# Mutating a nanobody against Arabidopsis FHIT

The target was the HIT domain of FHIT, the bifunctional bis(5'-adenosyl)-triphosphatase/adenylylsulfatase of *Arabidopsis thaliana*.

Target sequence: SYAFGPYKIDPREVFYATPLSYAMVNLRPLLPAHVLVCPRRLVPRFTDLTADETSDLWLTAQKVGSKLETFHNASSLTLAIQDGPQAGQTVPHVHIHILPRKGGDFEK

Starting nanobody, numbered sequentially along the chain: QLQLVESGGGLVQAGGSLRLSCTASGSTDVMGWFRQGPGKEREFVAYIYITFGAIYYADSVKGRFTISRDNAKNTLYLQMNSLKSEDTAVYYCAAGKLDSMEFDVWGKGTRVTVSS

A model of the two together, with the target as the first chain:
């Protein structure tokens, strides 16, 4: 029973969790590389996180990102938050996007 | 709303090439190509994260297919080289937002048939 804004997340899609945060795959059909890390509490904006939530969220992202990078034989990570509608956030729940990156993967 | 129109499918001999196009009627964060072969589940082929400038390919097509975009025309391309019979499928263009639980919009598909 994990929430992502108004959505209820199937626990089978959550592959890692702490008392304050969870990680899941993002898009259906499954795209092999895109992971979201979210606080368990429904918090719309980054600045409304508590200190403990902020720390746990980023430490979770660090651990999950490291594993994602290894799993995909990558050499870098992109970690990003779109905070607020004008930054492109469409689900009102804080989430960190994590993508593994390799040489030559840039769009030109 | 947002619409995706594919074109470029057809019949081609093994070893040949085709270029698929997909024109979007509006802006989006992620665009990509999926395909569904006879009796198979839909599978990812290639996609672009527009917001991050990142491109990803399925292992089965790396080195043979190239995804690209023309930003001015909101058009996504898939250049398919060294085609094999297993590439025979209906190819679908799809688009979505970074934080959607699923791709928002799908094209109707364009058929690619690779003959031996």
């Amino acid at each position: 029973s994990y929430a992502f804004g108004p959505y209820k997340i199937d626990p089978r899609e959550v592959f890692y969790a702490t008392p304050l945060s969870y990680a899941m795959v993002n898009l259906r059909p499954l795209l092999p590389a895109h992971v979201l890390v979210c606080p368990r509490r429904l918090v719309p904006r980054f600045t409304d996180l508590t200190a403990d939530e902020t720390s746990d969220l980023w430490l979770t992202a660090q651990k999950v990102g490291s594993k994602l990078e290894t799993f995909h034989n990558a050499s870098s990570l992109t970690l990003a938050i779109q905070d607020g509608p004008q930054a492109g956030q469409t689900v009102p729940h804080v989430h960190i996007h994590i993508l593994p990156r390799k040489g030559g993967d840039f769009e030109k | 709303q947002l619409q995706l129109v594919e074109s470029g499918g057809g019949l081609v001999q093994a070893g040949g090439s085709l270029r698929l196009s997909c024109t979007a009627s509006g802006s989006t964060d992620v665009m990509g190509w999926f395909r569904q072969g006879p009796g198979k589940e839909r599978e990812f082929v290639a996609y672009i994260y527009i917001t991050f400038g990142a491109i990803y390919y399925a292992d089965s097509v790396k080195g043979r297919f190239t995804i690209s975009r023309d930003n001015a025309k909101n058009t996504l391309y898939l250049q398919m080289n060294s085609l094999k019979s297993e590439d025979t499928a209906v190819y679908y263009c799809a688009a979505g937002k970074l934080d959607s639980m699923e791709f928002d919009v799908w094209g109707k598909g364009t058929r690619v048939t690779v003959s031996s």

All structures and outcomes here were computed, with no binding measurements behind them.

## The CDR3 loop

The first mutation, F103P, replaced a binder phenylalanine that lay against target L27 and L31 and shared a backbone hydrogen bond with target R28. The mutant ranked slightly higher and became the baseline. Proline only grazed R28, while neighboring binder E102 gained a backbone hydrogen bond to it. A stiffer loop may have offset the lost packing.

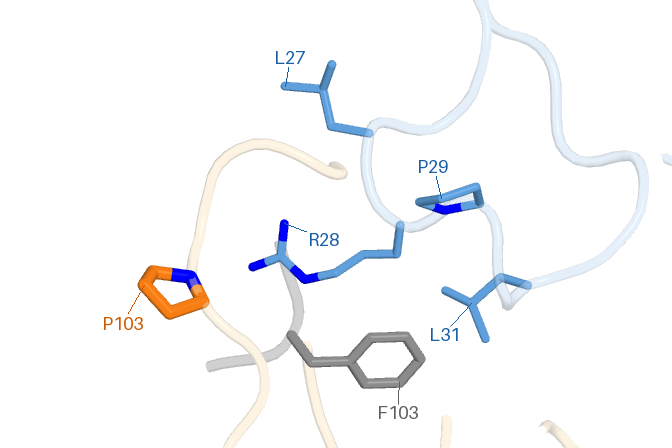
F103P, with the old side chain gray, the new one orange, and target L27, R28, P29 and L31 blue. Here and below, any dashes link polar atoms that lie close in one sampled model; the text goes by what most predictions agree on, which may be fewer bonds.

D99L removed an aspartate that hydrogen-bonded to target T90, H95 and the backbone of T90 and V91. Predicted affinity fell sharply. Leucine settled against target F4, L36, H95 and H97, and the pose shifted. Hydrophobic packing apparently could not replace the carboxylate's polar network.

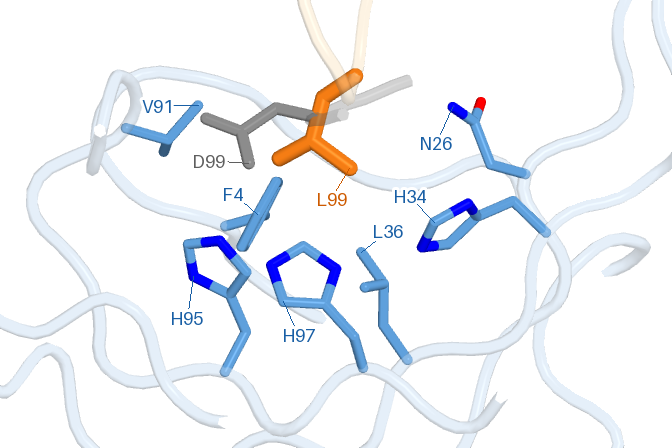
D99L among target F4, L36, V91, H95 and H97.

## The CDR2 loop

G53M added a side chain where glycine had made a backbone hydrogen bond with target E107. It scored slightly above the baseline and was carried forward. The E107 bond remained, and the methionine's backbone also bonded to target R101, suggesting a gain from backbone positioning.

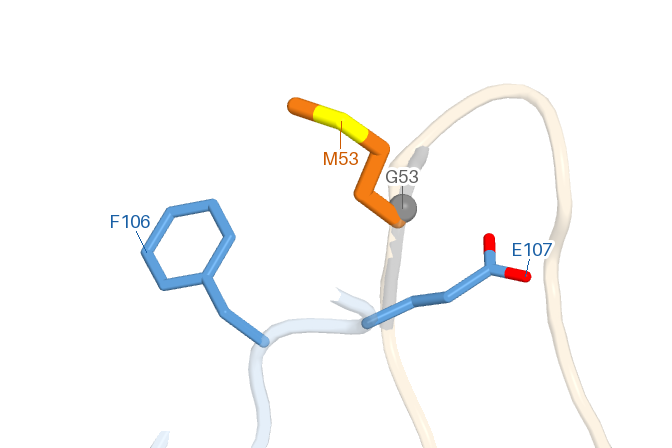
G53M beside target F106 and E107.

F52Y added a hydroxyl to a ring that rested on target strand residues T78, A80, H97 and L99. The mutant was a poorer predicted binder. Tyrosine kept most of that packing and a backbone bond to target R101, but lost H97. The patch may have had no comfortable place for the hydroxyl.

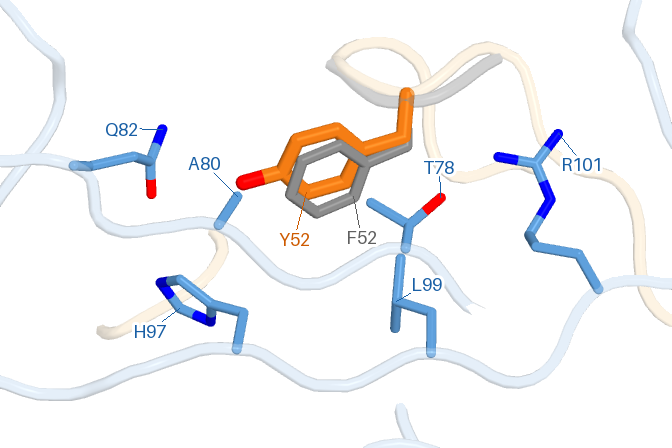
F52Y with target T78, A80, H97 and L99.

## CDR3 near target F4 and T90

M101R exchanged a binder methionine that touched only target F4. Predicted affinity rose, making F103P+G53M+M101R the baseline. Arginine lay along target F4, I9, M24 and L27, formed a salt bridge with E13 on a target helix, and hydrogen-bonded to the backbone of target V25. Its long aliphatic stem and charged tip probably suited a hydrophobic patch bordered by polar partners.

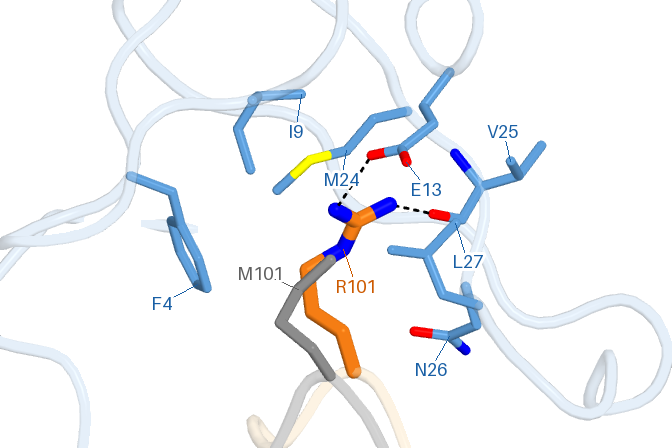
M101R among target F4, I9, E13, M24, V25 and L27.

K97H replaced a lysine that leaned on target T90. The mutant ranked about level with the baseline and was not kept. Histidine touched T90 too, so this contact seemed not to depend on lysine in particular.

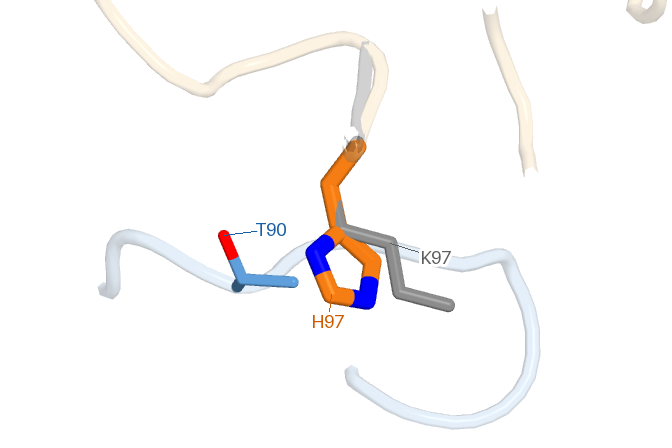
K97H next to target T90.

## In and around CDR2

M53S shortened the methionine, which in this baseline touched target F106 and bonded through its backbone to target R101. Predicted affinity hardly moved, and methionine stayed. Serine gave up F106 but made backbone bonds with target R101 and E107, again suggesting that the backbone mattered more than bulk here.

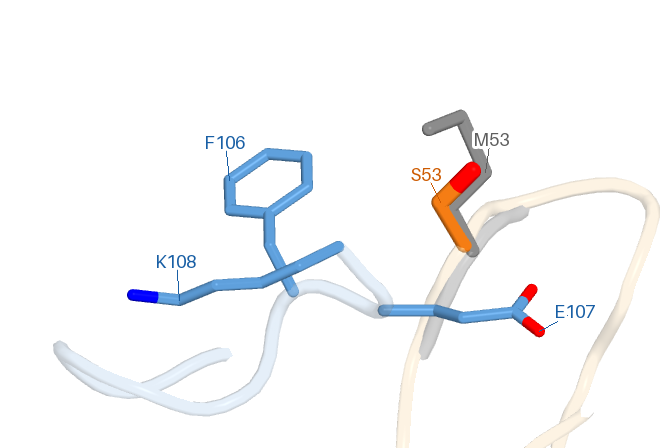
M53S beside target F106, E107 and K108.

T51I altered a threonine that had no lasting contact with the target. By the model, this mutant was less likely to bind. Isoleucine merely brushed target Q82, while binder Y49 lost its hold on target H34 and binder F52 lost its bond to target R101. Threonine may have helped position these neighbors.

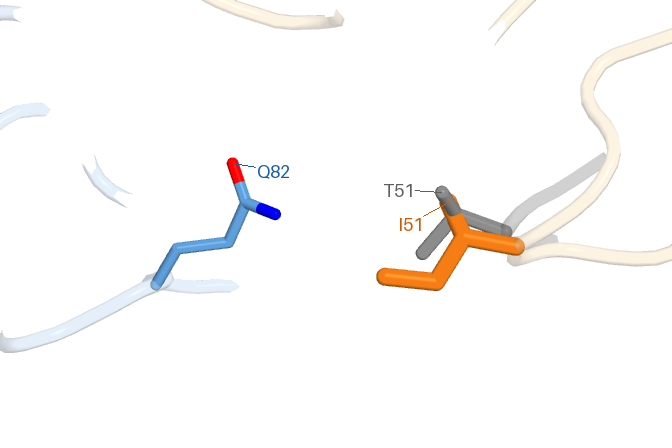
T51I near target Q82.

I55F changed an isoleucine whose backbone paired with that of target D105. The mutant scored below the baseline. Phenylalanine met target F106, but the D105 bond disappeared, as did the contact between binder M53 and F106. The ring may have rearranged the fit against this target loop.

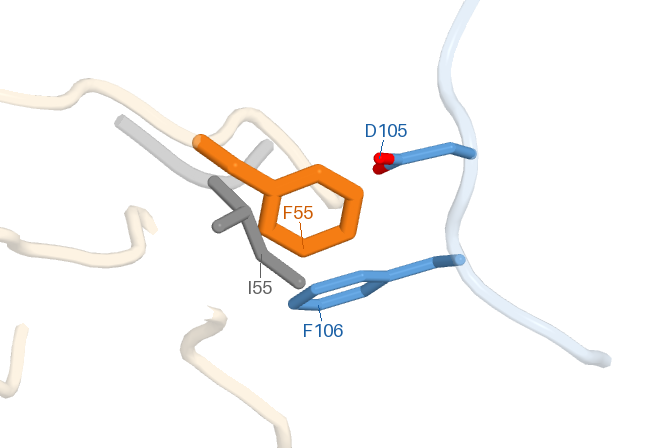
I55F with target D105 and F106.

## CDR3 and CDR1

D99V put a small branched side chain in place of the aspartate bonded to target T90, V91 and H95. It ranked lower than the baseline. Valine touched target F4, L36 and H95 but made none of those hydrogen bonds, the likely cost here as with leucine.

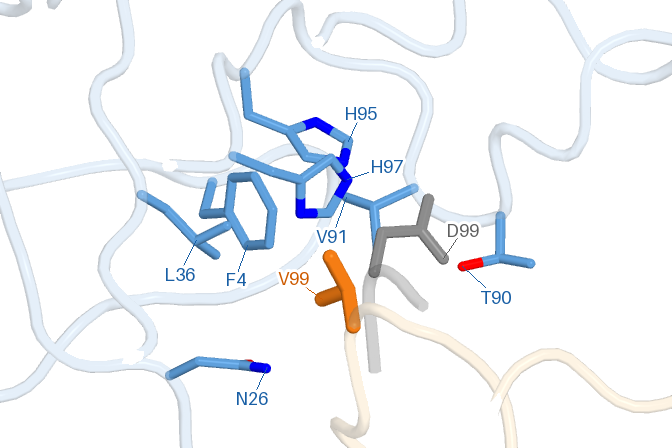
D99V among target F4, L36, T90, V91 and H95.

In CDR1, D29L replaced an aspartate that only skimmed target Q82. The result was a far poorer predicted binder. Leucine found no stable target partner, and binder D99 lost its hydrogen bond to target H95. Contacts at position 29 did not explain so large a drop; an effect on loop shape was possible.

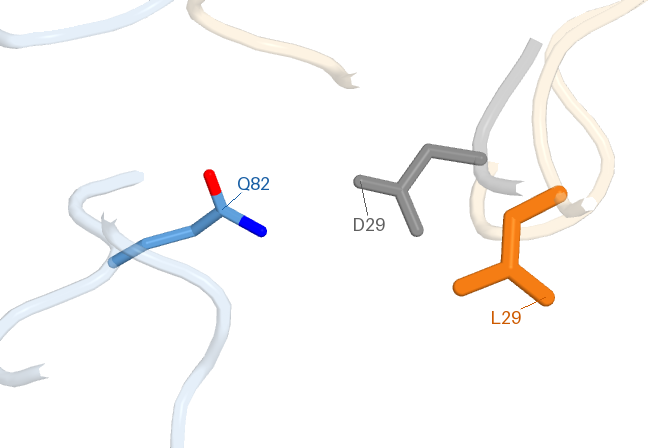
D29L with target Q82.

R101F removed the binder arginine that reached across target F4, I9, M24 and L27 and bonded to E13 and V25. Predicted affinity fell. Phenylalanine contacted target F4, Y7 and I9 and made backbone bonds with target L27 and R28. Like the original methionine, it lacked the E13 salt bridge and V25 bond, which probably explained arginine's advantage over both.

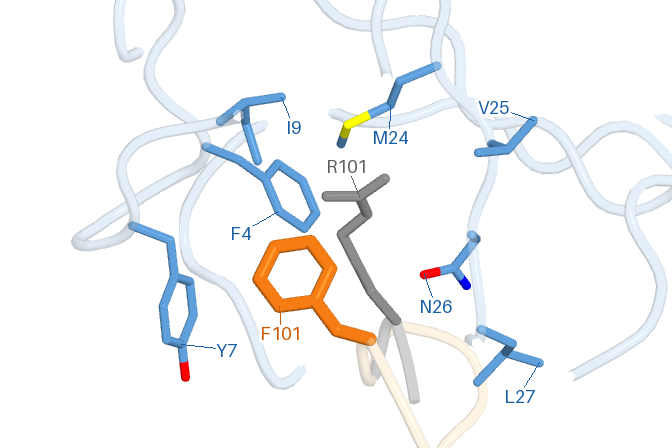
Binder R101F among target F4, Y7, I9, M24, V25 and L27.

## The target's loops around D105 and T90

I55H placed histidine where isoleucine had made the backbone bond with target D105. The model judged this mutant far less likely to bind. No reliable pose emerged, so the drop could not be traced to particular contacts.

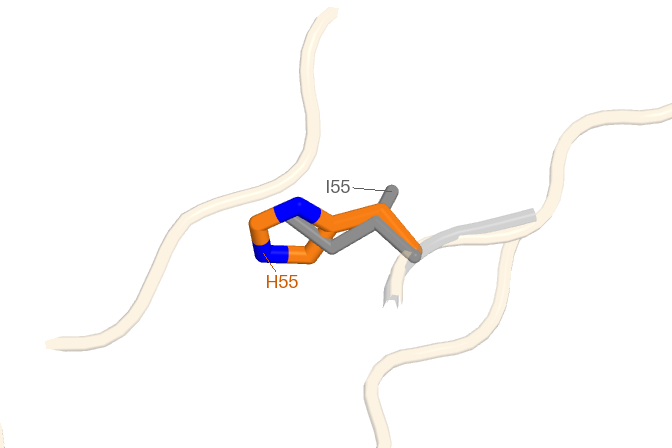
I55H, with the old binder laid onto the new pose and no target residue close enough to draw.

D99F swapped an aromatic ring for the carboxylate that engaged target T90, V91 and H95. It scored far below the baseline. The ring lay against target F4 and L36, without the aspartate's hydrogen bonds. Hydrophobic residues of different sizes had all lost ground here, pointing to a need for polar bonding.

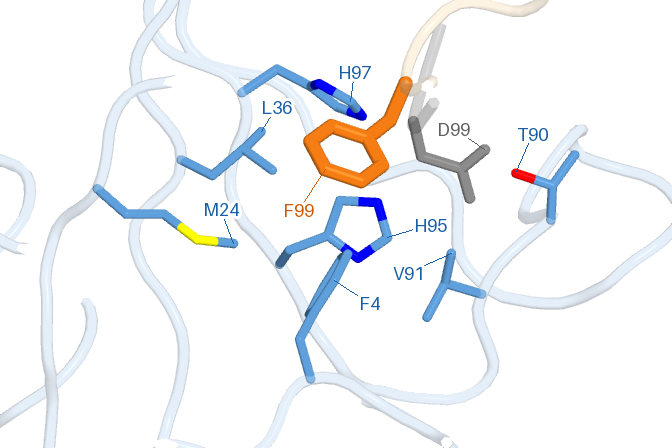
D99F among target F4, L36, T90, V91 and H95.

I55D introduced a negative charge at the isoleucine paired with the backbone of target D105. This mutant ranked lower. Aspartate formed salt bridges with target K102 and K108, but sat near the like-charged D105 and lost the backbone pairing. Repulsion may have contributed, though the phenylalanine and histidine results suggested a broader preference for isoleucine's shape.

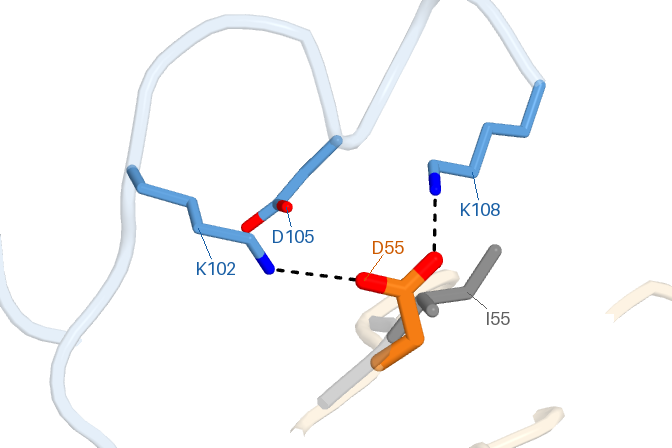
I55D with target K102, D105 and K108.

## The target's strand surface

F52N substituted a small polar residue for the ring covering target T78, A80, H97 and L99. Predicted affinity dropped steeply. Asparagine made only glancing contact with target T78, L99, R101 and F106, and binder M53 lost its contacts as well. Together with tyrosine, it suggested that this surface preferred a large, wholly nonpolar side chain.

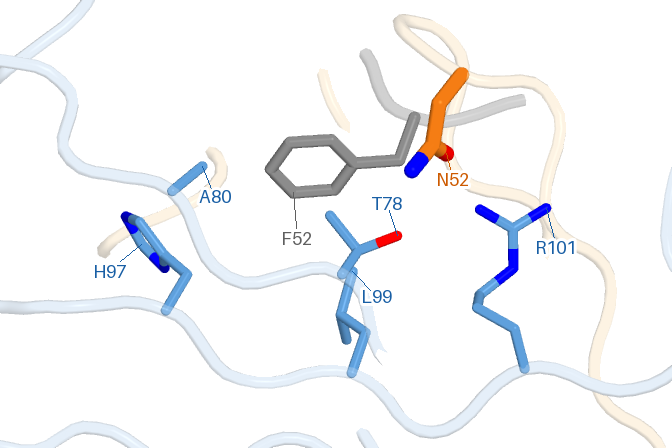
F52N with target T78, A80, H97, L99 and R101.

## What this target wants from a binder

The best design was F103P+G53M+M101R. It ranked far higher than the starting nanobody, with moderate confidence in its predicted interface.

Final sequence: QLQLVESGGGLVQAGGSLRLSCTASGSTDVMGWFRQGPGKEREFVAYIYITFMAIYYADSVKGRFTISRDNAKNTLYLQMNSLKSEDTAVYYCAAGKLDSREPDVWGKGTRVTVSS

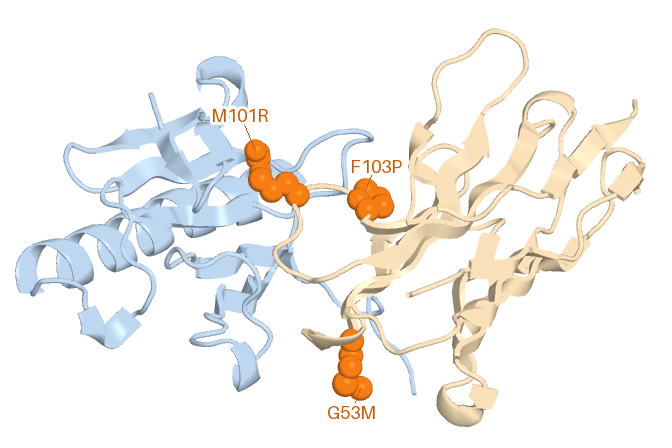
The final complex, with the target pale blue, the binder pale orange and the side chains of F103P+G53M+M101R as orange spheres.

The predictions favored an interface carried by three binder side chains: phenylalanine at 52 on the target's strands, aspartate at 99 hydrogen-bonded to target T90, V91 and H95, and arginine at 101 spanning a hydrophobic patch to reach target E13. They also preferred isoleucine at 55, its backbone paired with target D105. Proline at binder 103 and methionine at 53 brought small gains, while serine at 53 and histidine at 97 were tolerated.

The predictions disfavored hydrophobic replacements for binder D99, added polarity at 52, loss of the charged tip at 101, and aromatic or acidic residues at 55, even when new salt bridges formed. They also favored keeping binder D29 and T51, where hydrophobic mutations lowered predicted affinity although the original residues had little or no contact with the target.